A protein surface that mixes exposed aromatic rings with positively charged side chains poses a double problem: a binder has to cover greasy patches while leaving the neighbouring charges either paired or in water. The target here, a group II intron maturase specific domain-containing protein from Streptomyces, presents such a surface, rich in tryptophan, lysine and arginine.

The target sequence is: MVHLDEGFDFLGFNIRKYSGKTLIKPSKEAVKRITETVREMTRSLCQAPTTEVIRHLNPAIKGWSTYYRGAVSSEIFASLDHYMWKRMWRWAVRRHPRKSKQWILDKYWGKYLYPARKDSWVFGDKETGKYLCKFAWTRITRHIPVKGTVVQG

The starting design, a minibinder of 65 residues, is: SQEERDFRMLMKVLSKPFDQIIASLHENRPEGLSEAEKARIKAKLMADAEKFVRDFLSGKDNDDD

A model of the two together, with the target as the first chain:
Amino acid sequence: MVHLDEGFDFLGFNIRKYSGKTLIKPSKEAVKRITETVREMTRSLCQAPTTEVIRHLNPAIKGWSTYYRGAVSSEIFASLDHYMWKRMWRWAVRRHPRKSKQWILDKYWGKYLYPARKDSWVFGDKETGKYLCKFAWTRITRHIPVKGTVVQG
Amino acid sequence: SQEERDFRMLMKVLSKPFDQIIASLHENRPEGLSEAEKARIKAKLMADAEKFVRDFLSGKDNDDD
């Protein structure tokens, strides 16, 4: 048994004691697995219609973010949304090698959550209105640090 | 130089969603994010973007990674 002050991984979480409190966040291996999954999906869909890319990616994003919404996940969700943007940027640039970068942004990024969100940089398909979800959109519940004890959950 | 102009343009492009990502995290968290937390997250995103752009411009950008 590893003491909480040394930290350990369990069920895709990293659990460690910090300043007398127990913190739970996604494990490094869990983050690696979702980035690898997304990389392989976007590579396999390099010639697919935009709507097919969205249809395959959204369950992975929603599933992962929902699983980790109770952990200390804000920085990791931001990093994963940035990783997704880099993946979709590569995907989009490869399809349009002769278009300006601004044209590519205007084609694939925009508003899709009117009026609920004012996010103007959402990847999507303007003809169908389908859009890629962001990790950061999953409501994060309050995590509960537990002094000196094995964390719940 | 042309590489420096390309770097600035690509950094501008790649950083456009960062404020929106941080705003979404703030809105979807019960206690929100402090200004210090927002700054730390943005700095990390900017550093990752810089590495990506420099690798891309040098020809080292590899979709295998």

All structures and outcomes below are computed by a prediction model, and none is measured.

The binder's first helix runs from target Lys101 past Trp85 to Ala136. A loop leads into the second helix, which faces target Glu75, His82 and Lys86, and an acidic tail reaches a cluster of target arginines. Each candidate is compared with the reference, the best design so far, which is initially the starting design.

The first candidate combines Leu14Ile and Phe52His, and predicted affinity decreases sharply. In the reference, binder Leu14 rests on target Trp85, and binder Phe52 lies against target Lys86 and Arg90. The candidate cannot be placed reliably on the target. Altered branching or a smaller, more polar ring could spoil the packing, but their effects cannot be separated.

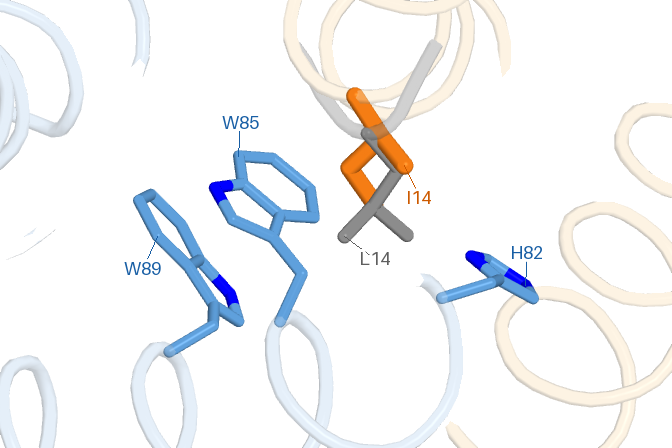
Leu14Ile near target His82, Trp85 and Trp89, with the old side chain gray, the new one orange and target residues blue. Each close-up shows one of several predicted models, with close polar atoms joined by dashes; a bond that most other predictions lack is treated as absent in the text.

Ser24Tyr, in the first helix, causes a large decrease in predicted affinity. The small serine sits against target Ala136, whereas the tyrosine variant has no dependable binding mode. A likely explanation is that the helix passes too close to this target loop to admit a ring.

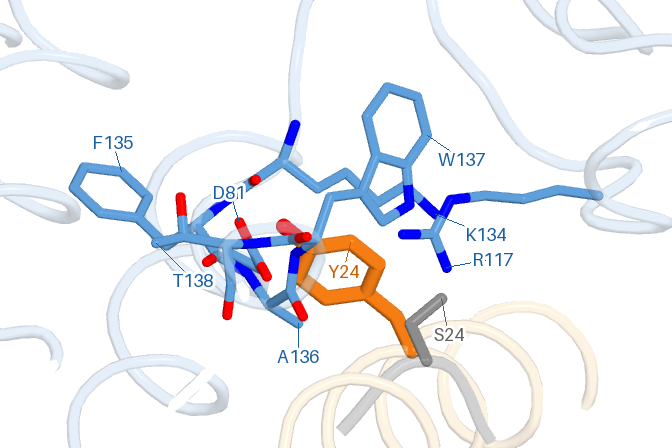
Ser24Tyr beside target Lys134, Ala136 and Trp137.

With Leu25Phe and Arg40Glu, predicted affinity decreases steeply. Binder Leu25 normally fits among target Ser74, Phe77, Ala78 and Ala136, while binder Arg40 forms a salt bridge with target Glu75. The new complex is too uncertain to interpret, although crowding by the ring and repulsion between glutamates are both plausible.

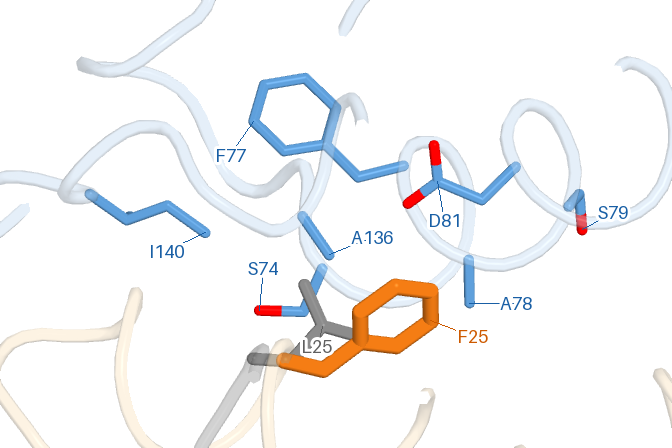
Leu25Phe among target Ser74, Phe77, Ala78 and Ala136.

Glu27Asp shortens a side chain late in the first helix, and predicted affinity decreases. Neither acid touches the target consistently, so local contacts do not explain the result. Elsewhere, some packing is rearranged and binder Gln20 loses a hydrogen bond to the backbone of target Asp119. Aspartate's lower helix propensity may contribute.

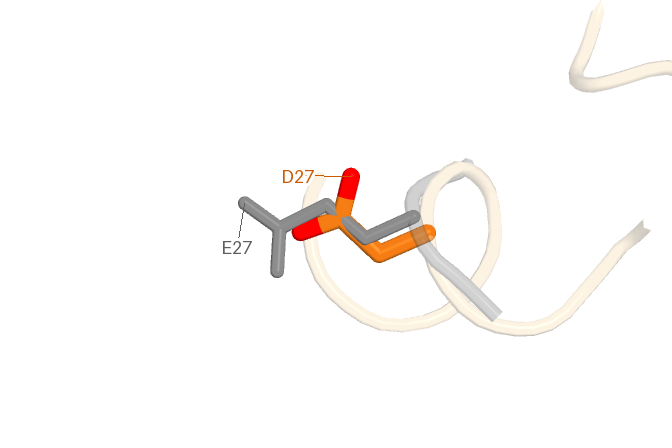
Glu27Asp, with no target residue close enough to draw.

Pairing Glu31Ala with Asp63Val greatly decreases predicted affinity. Binder Glu31 only grazes target His143, but binder Asp63, in the tail, forms salt bridges with target Arg87, Arg90 and Arg94. Valine cannot pair with these charges, yet with simultaneous substitutions and no reliable new structure, the cause remains open.

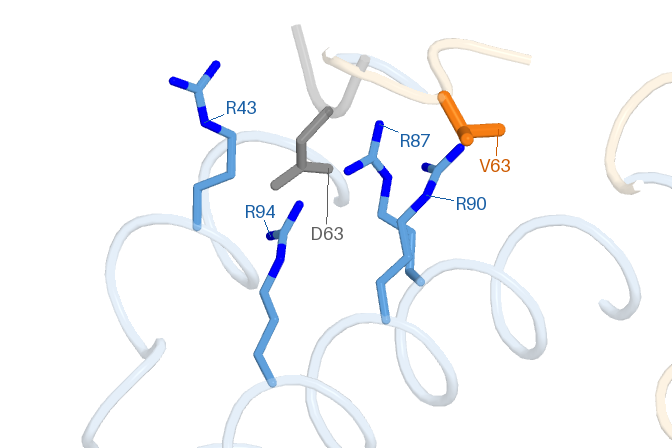
Asp63Val facing target Arg43, Arg87, Arg90 and Arg94.

The next candidate carries Phe52Ile and Asp63Ser. Predicted affinity again decreases sharply, and no clear binding arrangement emerges. The binder gives up both the ring that lies on target Lys86 and Arg90 and a tail charge directed at the arginine cluster. From this candidate alone, either could be responsible.

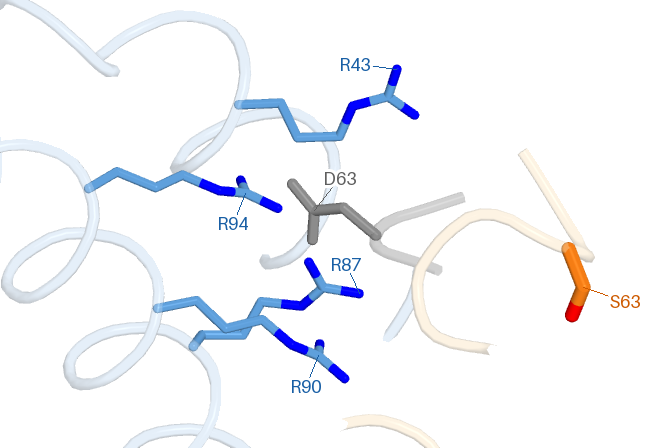
Asp63Ser near target Arg43, Arg87, Arg90 and Arg94.

When Asp63Ser is paired with Val13Ala, predicted affinity increases greatly. Binder Val13 had packed against target Trp89 and Leu105; the alanine only brushes target Leu105 and Trp121, and the serine has no lasting contact. The gains lie elsewhere, including a salt bridge from binder Asp6 to target Lys101, so the binder may settle differently. Neither substitution can be credited alone, but the aspartate is evidently dispensable here, which casts suspicion on Phe52Ile in the previous candidate. Both Val13Ala and Asp63Ser enter the reference.

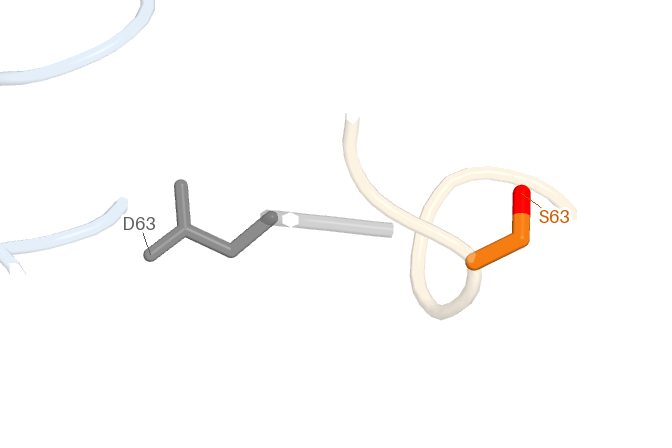
Asp63Ser, with no target residue within drawing distance.

Ser24Phe together with Arg29Met produces a large decrease in predicted affinity. In the reference, binder Arg29 hydrogen-bonds to target Ser74 and lies against Ile140. Methionine cannot donate that bond, and phenylalanine again brings a ring toward target Ala136. Either could account for the poorly defined complex.

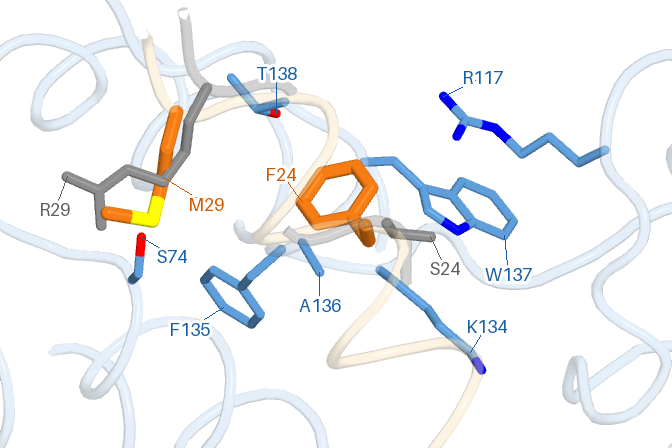
Arg29Met and Ser24Phe with target Ser74, Ala136 and Trp137.

For Ser24Ile with Phe52Asp, predicted affinity decreases markedly, and the binder's placement becomes uncertain. Binder Phe52 by now contacts target Trp85, Lys86, Trp89 and Arg90. Aspartate might seem suited to the basic residues, but it cannot cover their hydrocarbon stems or the tryptophans as a ring does. Extra bulk at binder position 24 may add to the penalty.

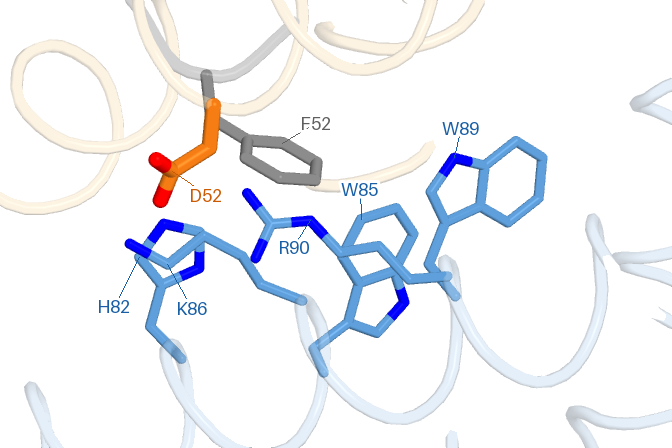
Phe52Asp among target Trp85, Lys86, Trp89 and Arg90.

Pro30Asp and Asp65Trp alter the connecting loop and the tail, and predicted affinity increases. The proline had packed against target Ile140 and Arg142; the aspartate keeps the Arg142 contact and adds a salt bridge to it. Binder Asp65 had scarcely reached target Arg39, whereas tryptophan lies against target Tyr83, Lys86, Arg87 and Arg90. Charge pairing and broader packing could both help, and both substitutions are carried forward.

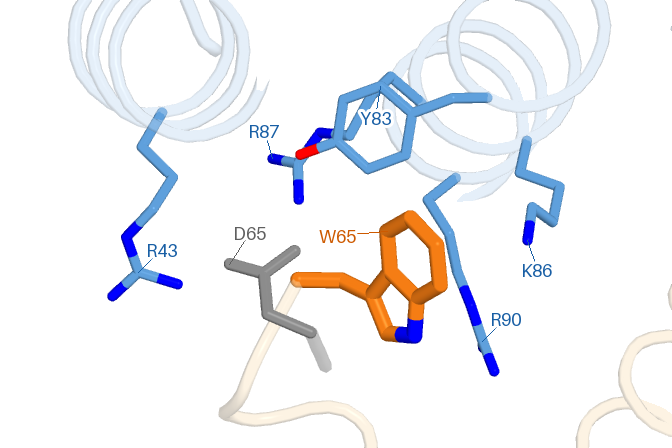
Asp65Trp with target Tyr83, Lys86, Arg87 and Arg90.

A candidate bearing Leu25Glu and Asp48Ser shows a steep decrease in predicted affinity. The glutamate still touches target Ser74 and hydrogen-bonds to the Ala78 backbone, but leucine's packing against target Phe77, Ala78 and Ala136 is gone. In the second helix, serine preserves the hydrogen bond to target His82 while losing the salt bridge to Lys86. A charge in a nonpolar patch and a broken ion pair may both be costly.

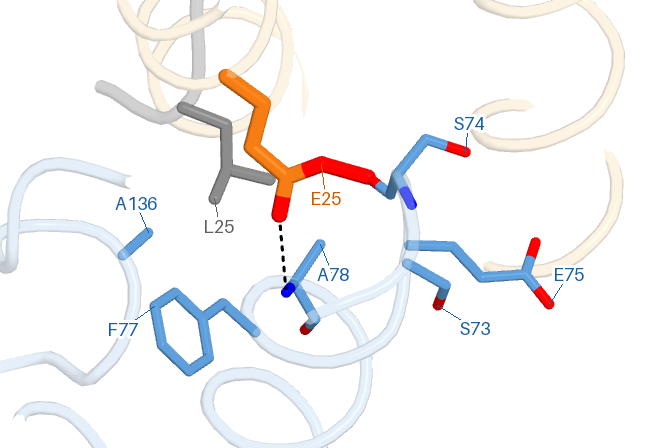
Leu25Glu beside target Ser74, Phe77, Ala78 and Ala136.

Trp65Gln on its own decreases predicted affinity. The backbone hydrogen bond to target Arg43 survives, but packing against target Tyr83, Lys86, Arg87 and Arg90 disappears. This single substitution suggests that the broad indole ring is useful in itself, since a regained salt bridge from binder Asp64 to target Arg87 does not make up for it.

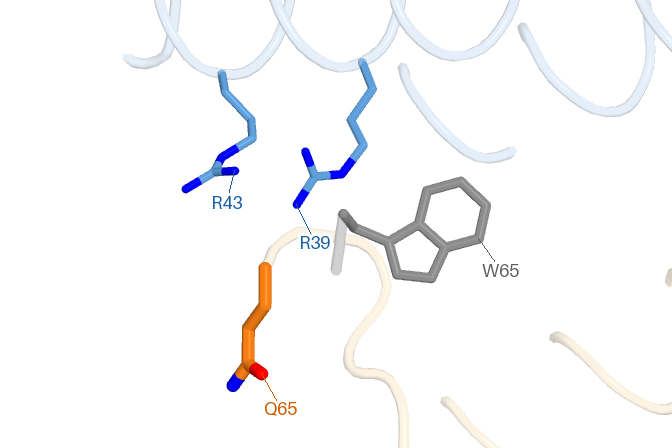
Trp65Gln near target Arg39 and Arg43.

With Pro17Asn, in the middle of the first helix, predicted affinity increases. Asparagine retains proline's contact with target Trp121 and adds a hydrogen bond to target Lys134. Binder Met9 and Leu10 also gain packing against target Leu105, although the salt bridge from binder Asp6 is lost. The benefit may come from the new bond, from restoring the backbone NH that proline lacks, or from both. This candidate becomes the reference.

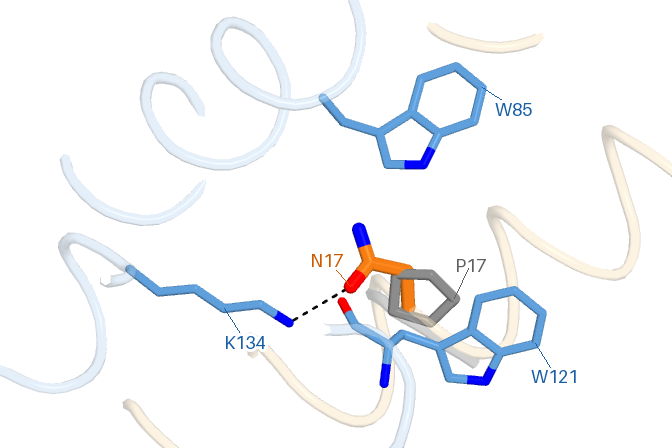
Pro17Asn with target Trp85, Trp121 and Lys134.

Glu31Pro and Arg40Val leave predicted affinity essentially unchanged. Binder position 31 loses only a marginal contact with target Arg142. Valine gives up the salt bridge to target Glu75, a loss perhaps cushioned because binder Lys44 pairs with the same glutamate in the reference. Neither substitution is kept.

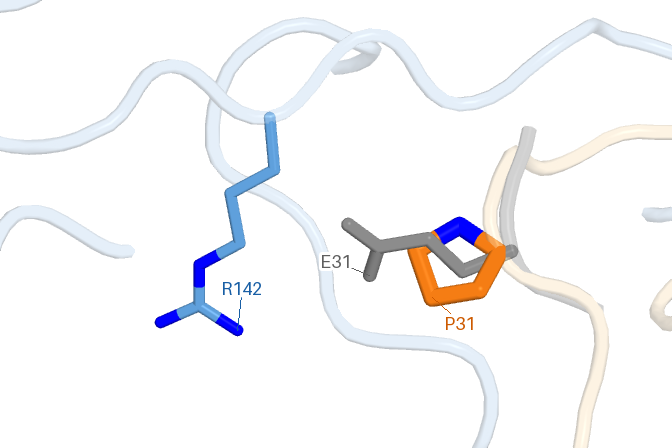
Glu31Pro near target Arg142.

After Arg29Gln and Ile41Leu, predicted affinity is about the same, and the reference stands. Glutamine loses arginine's hydrogen bond to target Ser74 and only skims Ile140. Leucine keeps isoleucine's contact with target Glu75 and extends to Ala78. A small loss and a small gain may cancel, or neither may matter much.

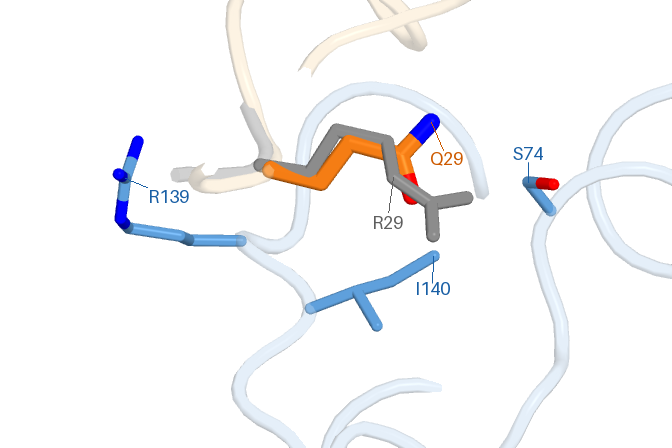
Arg29Gln beside target Ser74, Arg139 and Ile140.

Combining Phe18Val with Asp64Ser makes no appreciable difference to predicted affinity. Valine largely withdraws from target His82, while binder position 64 keeps its backbone hydrogen bond to target Arg39 and loses the one to Arg87. New contacts elsewhere, such as binder Asn17 against target Trp85, may compensate. The pair is not adopted.

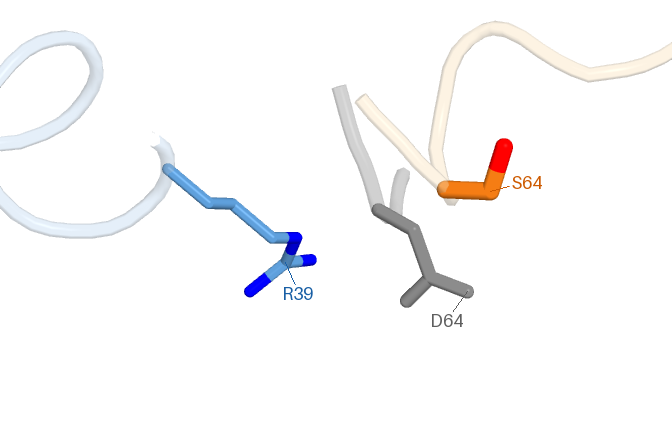
Asp64Ser next to target Arg39.

With Gln20Trp, predicted affinity holds roughly steady. Glutamine touches target Asp119, whereas tryptophan spreads over target Lys118, Asp119 and Trp121 and hydrogen-bonds to Ser120. The binder's tail meanwhile loses backbone hydrogen bonds to target Arg39 and Arg87, which may offset the larger contact surface. Glutamine stays in the reference.

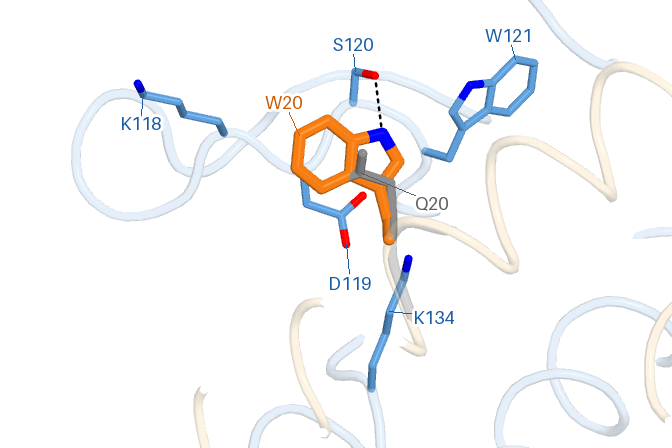
Gln20Trp with target Lys118, Asp119, Ser120 and Trp121.

Ser24Leu decreases predicted affinity. Leucine rests on target Trp137 instead of Ala136, and the distant tail loses backbone hydrogen bonds to target arginines. Like the other bulky replacements at this position, it fits the inference that the close approach to the target loop calls for a small residue.

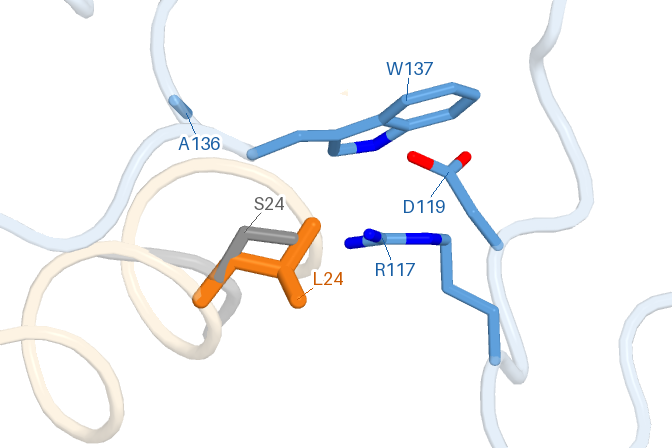
Ser24Leu near target Arg117, Ala136 and Trp137.

The best design overall carries Val13Ala, Pro17Asn, Pro30Asp, Asp63Ser and Asp65Trp. Its predicted affinity is far higher than that of the starting design, and its interface is modelled with confidence.

Its sequence is: SQEERDFRMLMKALSKNFDQIIASLHENRDEGLSEAEKARIKAKLMADAEKFVRDFLSGKDNSDW

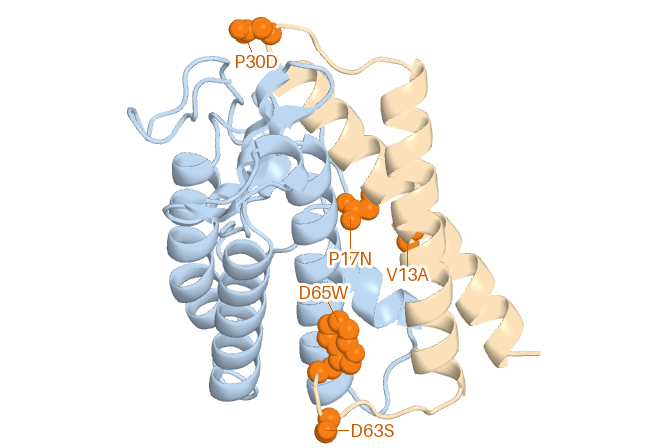
The whole final complex, with the target pale blue, the binder pale orange and side chains that differ from the start as orange spheres.

For this target, the predictions favor aromatic side chains laid across the helix that bears target Trp85, Lys86, Trp89 and Arg90. Binder Phe52, Phe56 and Trp65 fill that role. The evidence is most direct for Trp65; every candidate lacking Phe52 fares much worse, though each carries a second substitution. Along the binder's first helix, the favored pattern is alanine at 13 (tested only with serine at 63), asparagine at 17 to reach target Lys134, a small serine at 24 and, on the evidence of paired substitutions, leucines at 14 and 25.

In the best model, binder acids meet specific partners: Asp48 pairs with target Lys86, and Asp30, which first engaged target Arg142, now pairs with target Arg139. The tail holds the arginine cluster through backbone hydrogen bonds and its tryptophan, so a basic patch need not be answered with acids everywhere. Binder positions 18, 20, 29, 31, 40, 41 and 64 accept some substitutions without net predicted gain. The predictions argue against bulk at 24, aspartate at 27 and loss of the ring at 65, and, less directly, against a charge or ring at 25 and the replacement of phenylalanine at 52.